# Fitting a nanobody to a DUF86 protein

Let's begin with the surface our binder covers. It is a mostly helical patch, edged by loops, where aromatic and aliphatic side chains lie among a few charged ones. It belongs to a DUF86 domain-containing protein from Bacteroidales.

Here is the target: MREEIRNVGRLEHMLQAINVLLEYRDKYSETDIKNDPILFFGFAKHIEIIGEAAYKLTLEYKAQHKEAPWAPIEKMRHILVHGYYKIDKDSVMQVLKEDIEPLKPIIQKLFDEELEKHKDEI

And here is our starting nanobody: EVQLVESGGGLVQTGGSLRLSCTASGSISSFIIAGWYRQVPGTQYELVAGILSNGNTMYEDSVKGRFTISRDNAKNTLYLQMNSLKPEDTGMYYCAGLDAVTFERSWGQGTQVTVSS

A model of the two together, with the target as the first chain:
């Protein structure tokens, strides 16, 4: 599979993770999320998935689509680098509260456009 | 819905060992994290051990070196090997997992562990 076609799947993975985070962050209080280790890891892992998928997008694609803040998004891939017990819980909650929702319209538009561009090859 | 059923609890003397099992009705490979919680009488639930989808493990400090979490995806079973048991390990042990797709937490009925002196 050509590397450019894989960008469609990577954008889809970002969008899927964004949607999970937005749906479920409002189902739990901040206290519940911070104090249940399995639940907290679930949120942190989805943030990492967004960053990892963005990291795997081709450099050419990211250079053509500077409307997305790729560098900050890619840093999300490191949210679990030191393991669960060393994660700054307040930083994760700040990302959930402030940084995920603005990404949705940006990534949705990019995914829709990239999917249309490659629909005959999928 | 994935159902979780624990087994392997019982009465054991201080210094003894037990192996807890948690069998799932569906695939445990769909969990981004699974683990064992315990409730010691008069306390809140605490995560004792967790295992991530990539195989990495995490342990509460009081059990490090004594407890080992593992899984067998072919048998849909999560294990907790508990060695060098102490009376303070007495409690109800619950298996739990978080589904990667639905974000739904599954929680077992629990199995009692009692450590006598």

Every structure and binding outcome we discuss is computed rather than measured. Numbering runs sequentially along each chain, with no antibody scheme, and all swaps fall in the binder's loops, CDR1 to CDR3.

## Round 1: N54D

If we introduce N54D, what we see is far tighter predicted binding. The starting design has no reliable placement on the target, but now Asp54 in CDR2 forms a salt bridge with the target's Lys45. That pairing probably anchors the loop, despite the like charge of the target's Glu48 nearby. We keep it.

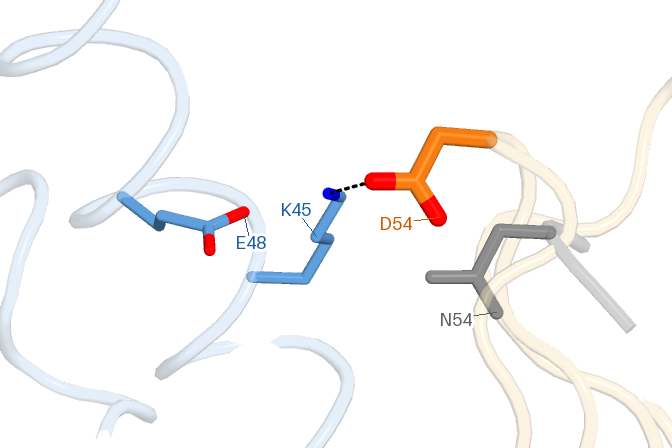
N54D, with the old side chain gray, the new one orange, and the target's Lys45 and Glu48 blue. Throughout, dashed lines are the polar contacts of just the one model drawn; the text follows the consensus of the predictions, so the two can differ.

## Round 2: I32E/D54N/T102D

Provided I32E/D54N/T102D is present, the binder's predicted hold loosens sharply. We remove the salt bridge, put a charge where Ile32 lay against the target's Lys45 and His46, and replace Thr102, which made a backbone hydrogen bond to the target's Tyr24. No convincing complex remains, and we can't apportion the blame.

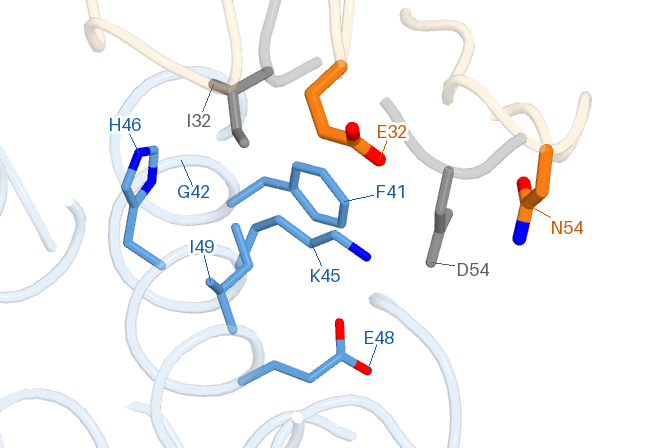
I32E and D54N beside the target's Lys45, His46 and Glu48.

## Round 3: I32M/N56D/G97I

The I32M/N56D/G97I variant is predicted to be a much worse binder than the best design so far. Its placement becomes uncertain. The binder's Asn56 had no consistent contact and Gly97 only grazed the target's Ile38, so reshaping Ile32 or crowding position 97 are plausible causes.

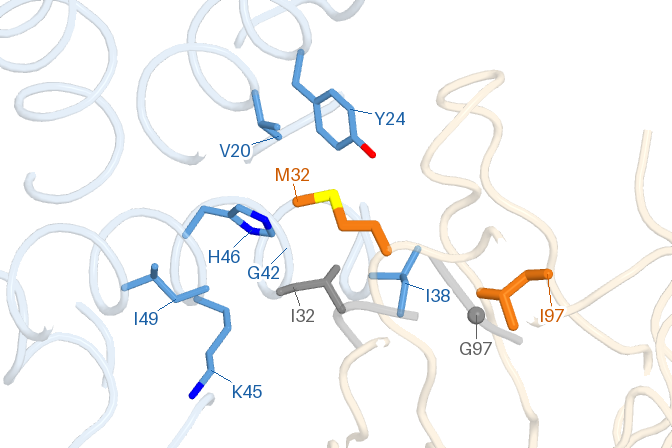
I32M and G97I with the target's Ile38, Lys45 and His46.

## Round 4: I33V/Y59L/L98Y

Basically, I33V/Y59L/L98Y pushes predicted binding steeply downward. The binder's Ile33 and Leu98 both rested on the target's Ile38, while Tyr59 just brushed the target's Tyr85. Shrinking one partner of Ile38 and enlarging the other may spoil the fit, and the binder no longer settles.

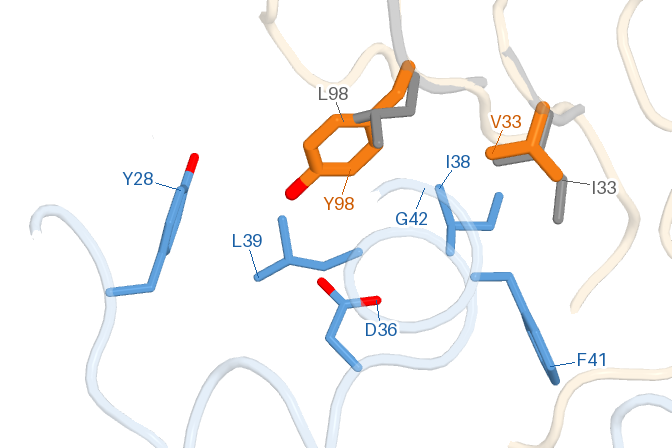
L98Y and I33V, overlaid on the earlier pose, near the target's Ile38, Leu39 and Phe41.

## Round 5: I33L

According to the prediction, the I33L variant binds far worse than the best design so far. Ile33 in CDR1 sat against the target's Ile38 and Phe41; with leucine, no dependable docking emerges. The two are equal in size and both hydrophobic, so where the side chain branches seems to matter.

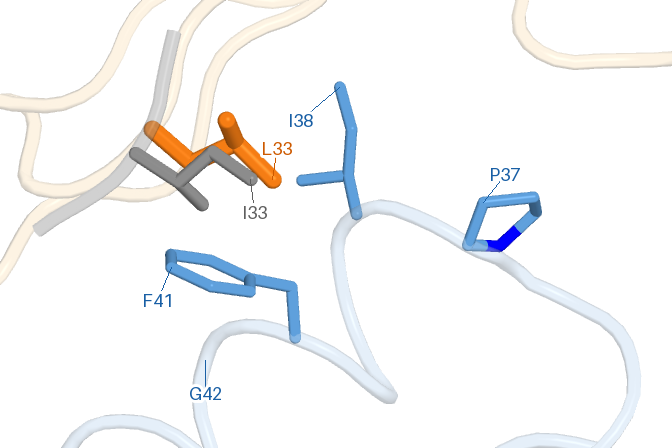
I33L beside the target's Ile38 and Phe41.

## Round 6: F103Y

We make a change to the binder, F103Y, and the predicted outcome is a large decline. Phe103 in CDR3 nestled among the target's Val20, Tyr24, Leu39, Gly42, Phe43 and His46. Tyrosine keeps most of that and adds hydrogen bonds to His46 and the backbone of Gly42 and Phe43, plus a backbone bond to the target's Tyr28. These contacts don't explain the loss.

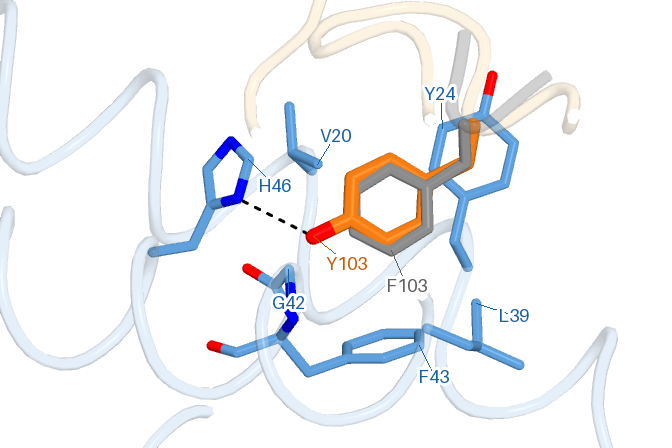
F103Y among the target's Tyr24, Gly42, Phe43 and His46.

## Round 7: V101I

If we introduce V101I, we see roughly steady predicted binding. Either side chain only skims the target's Val20 and Tyr24, so the extra carbon probably has little to do. We still carry only N54D.

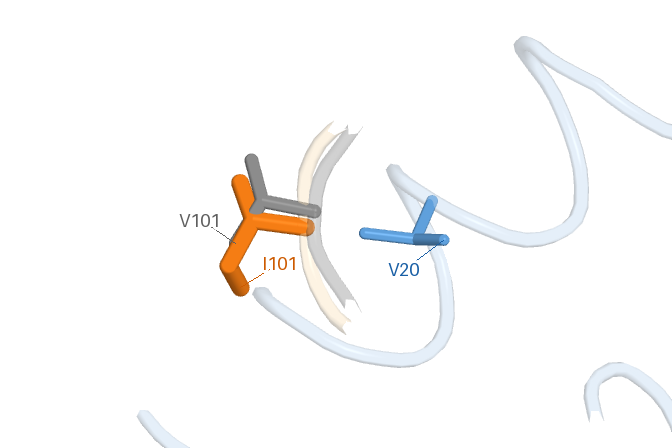
V101I near the target's Val20.

## Round 8: T102D/F103Y/R105L

With T102D/F103Y/R105L present, the binder's hold is predicted to tighten. Arg105 had a salt bridge with the target's Asp36; Leu105 instead lies on the target's hydrophobic Ile38 and Leu39. Tyr103 makes the hydrogen bonds we saw earlier, while Asp102 loses threonine's backbone bond and only grazes the target's Tyr24 and Lys27.

Elsewhere, the binder's Glu104 pairs with Lys27 and Ile32 reaches the target's Gly42, while Leu98 and Ala100 lose contacts. Since tyrosine alone fared badly, its new neighbours may help CDR3 accommodate it. All three swaps go forward.

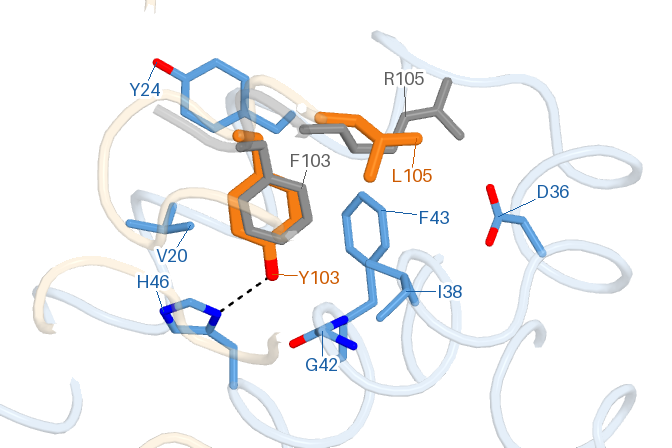
F103Y and R105L with the target's Asp36, Ile38, Phe43 and His46.

## Round 9: D54E/D102P/Y103H

The D54E/D102P/Y103H variant is modelled as a far worse binder than the best design so far. It finds no clear position on the target. Glutamate lengthens the side chain paired with the target's Lys45, proline constrains CDR3, and histidine offers a smaller ring than Tyr103. Any could be responsible.

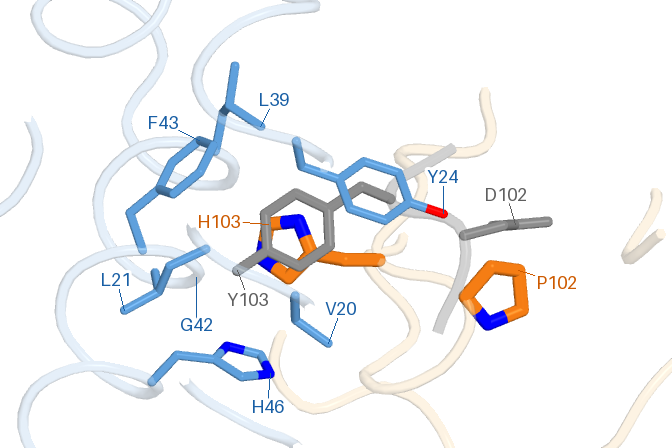
Y103H and D102P near the target's Val20, Tyr24 and His46.

## Round 10: D54N/Y103R/E104S

Basically, D54N/Y103R/E104S drives computed binding far down. We remove the acids paired with the target's Lys45 and Lys27, and introduce a positive charge at a largely hydrophobic pocket. Together, these probably explain why no trustworthy complex appears.

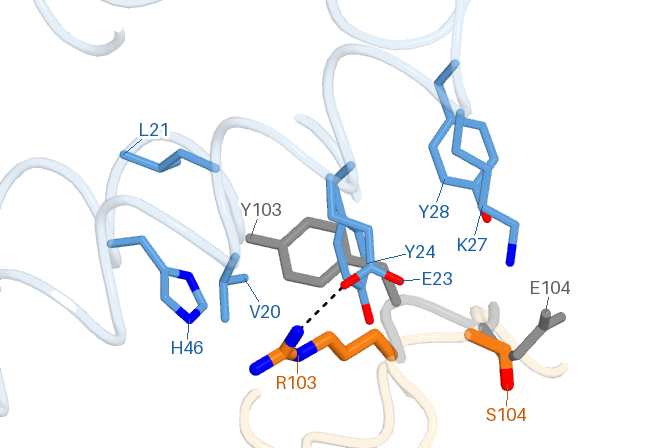
Y103R and E104S near the target's Tyr24, Lys27 and His46.

## Round 11: I32V/D54Y/D102E

By the prediction, I32V/D54Y/D102E binds much worse than the best design so far. Valine offers less surface to the target's Gly42, Lys45 and His46, and tyrosine cannot replace Asp54's salt bridge; Asp102 made only light contact. With the docking now uncertain, we can't separate their effects.

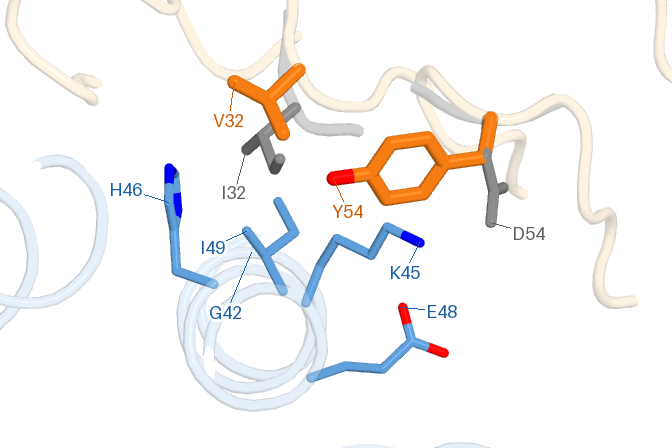
I32V and D54Y, overlaid on the earlier pose, beside the target's Lys45, His46 and Glu48.

## Round 12: L105F

We change the binder by L105F, and the computed outcome is a steep decline. Leu105 fitted against the target's Ile38 and Leu39, whereas phenylalanine leaves the binder without a credible placement. The rigid ring may be too bulky here.

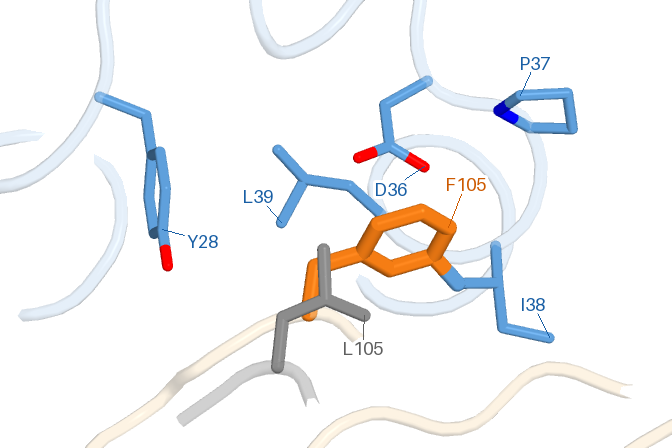
L105F beside the target's Asp36, Ile38 and Leu39.

## Round 13: G97M

If we introduce G97M, we see looser predicted binding. Gly97 scarcely reached the target's Ile38, and methionine makes no lasting contact. The interface gives no clear explanation, though a side chain here might disturb CDR3 itself.

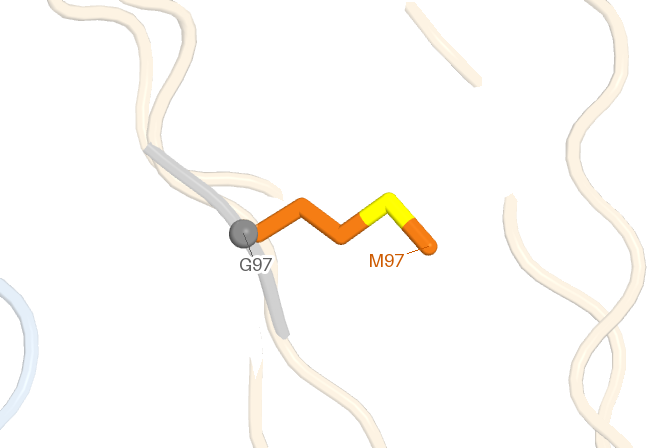
G97M, with no target residue close enough to draw.

## Round 14: I32E/D102T/Y103F

Provided I32E/D102T/Y103F is present, the modelled hold loosens greatly. Two swaps restore starting residues, removing Tyr103's hydroxyl, and the other puts an acid where Ile32 met the target's Gly42, Lys45 and His46. As with every variant replacing Ile32, no reliable complex forms, but that position never changes alone.

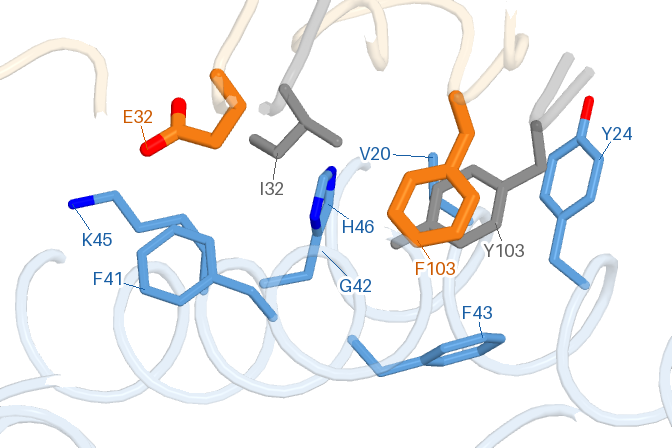
Y103F and I32E with the target's Gly42, Phe43, Lys45 and His46.

## Round 15: A100Y

The A100Y variant is expected to be a much worse binder than the best design so far. Alanine lightly touched the target's Val20 and His46, and tyrosine just as lightly touches its Tyr24 and His46. Such faint contacts don't account for the drop.

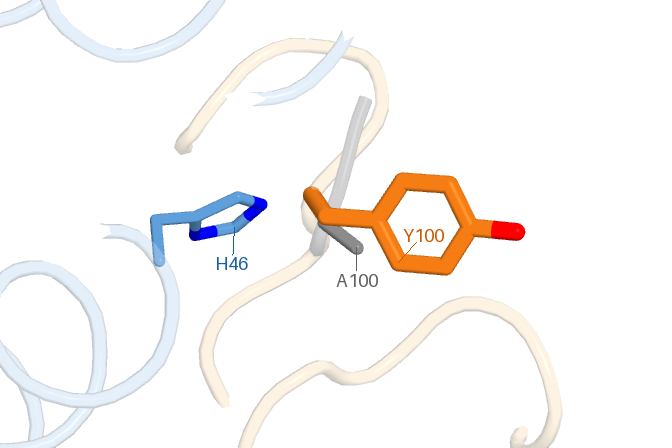
A100Y near the target's His46.

## Round 16: Y103F

Basically, Y103F pushes predicted binding sharply downward. The ring stays in its pocket, but the hydroxyl's bonds to the target's Gly42, Phe43 and His46 disappear, as does the salt bridge from the binder's Glu104. The binder's Leu98, Ala100 and position 102 recover earlier contacts. Set beside round 6, this suggests that the preferred ring depends on the surrounding loop. We keep tyrosine.

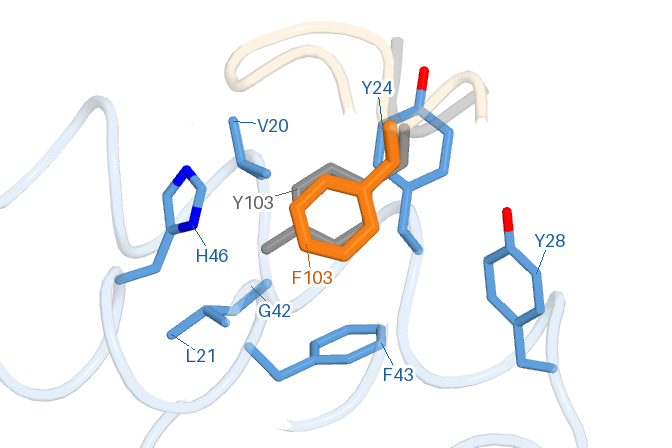
Y103F among the target's Tyr24, Gly42, Phe43 and His46.

## Round 17: L52D

According to the prediction, the L52D variant binds better than the best design so far. Leu52 in CDR2 simply leaned on the target's Lys45. Aspartate keeps that contact, adds a salt bridge, and hydrogen bonds to the target's Tyr84.

The binder's Ile33 gains contacts, and Tyr59 makes a backbone bond to the target's Tyr85, though Val101, Glu104 and Leu105 give some up. A second acid beside the lysine, with these gains, apparently outweighs the losses. We keep L52D.

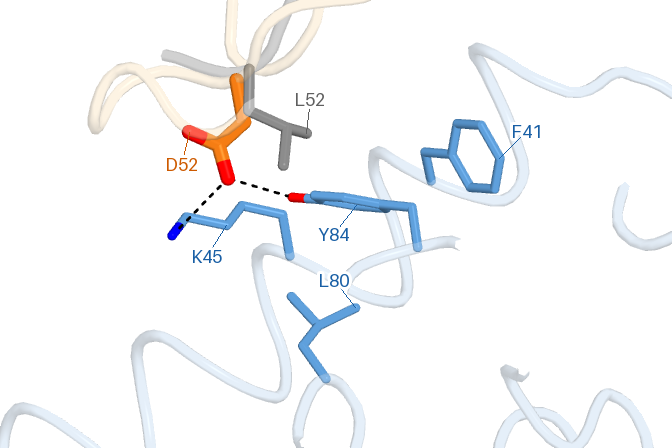
L52D beside the target's Phe41, Lys45 and Tyr84.

## Round 18: M58Y

We change the binder by M58Y, and the predicted outcome is essentially no change. Met58 in CDR2 lay against the target's Phe41 and Tyr84, and tyrosine also reaches its Tyr85. Gains and losses elsewhere seem to balance, and methionine stays.

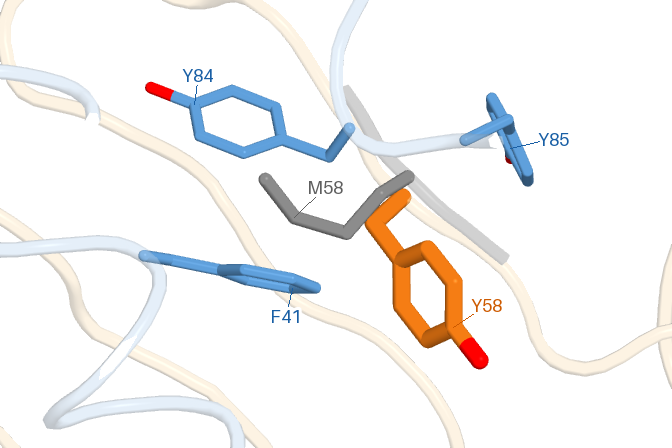
M58Y beside the target's Phe41, Tyr84 and Tyr85.

## What this target wants

Our best design overall carries L52D/N54D/T102D/F103Y/R105L. It has a confidently modelled interface and is predicted to bind far better than the start.

Here is its sequence: EVQLVESGGGLVQTGGSLRLSCTASGSISSFIIAGWYRQVPGTQYELVAGIDSDGNTMYEDSVKGRFTISRDNAKNTLYLQMNSLKPEDTGMYYCAGLDAVDYELSWGQGTQVTVSS

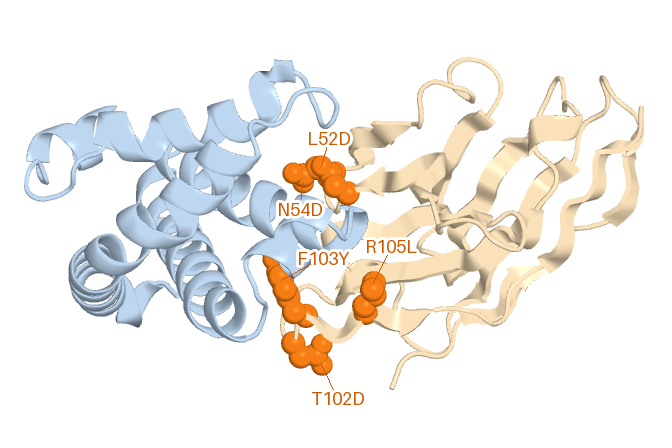
The whole final complex, with the target pale blue, the binder pale orange, and side chains that differ from the start as orange spheres.

So what do the predictions favor? First, they favor short acids at binder positions 52 and 54, both paired with the target's Lys45 and each supported by a single swap.

Second, they favor closely fitted hydrophobic side chains over the target's helix from Pro37 to His46. The binder supplies Ile32, Ile33, Met58, Leu98 and Leu105, with Tyr37 and Leu47 from its framework.

Third, they favor an aromatic ring at binder position 103, among the target's Val20, Tyr24, Phe43 and His46. Tyrosine is preferred alongside Asp102 and Leu105, but phenylalanine in the starting loop.

The predictions argue against leucine at binder position 33 and against bulky replacements such as Met97, Tyr100 and Phe105. Less certainly, they argue against replacing Ile32. On this surface, a hydrophobic side chain seems to need a matching shape as well.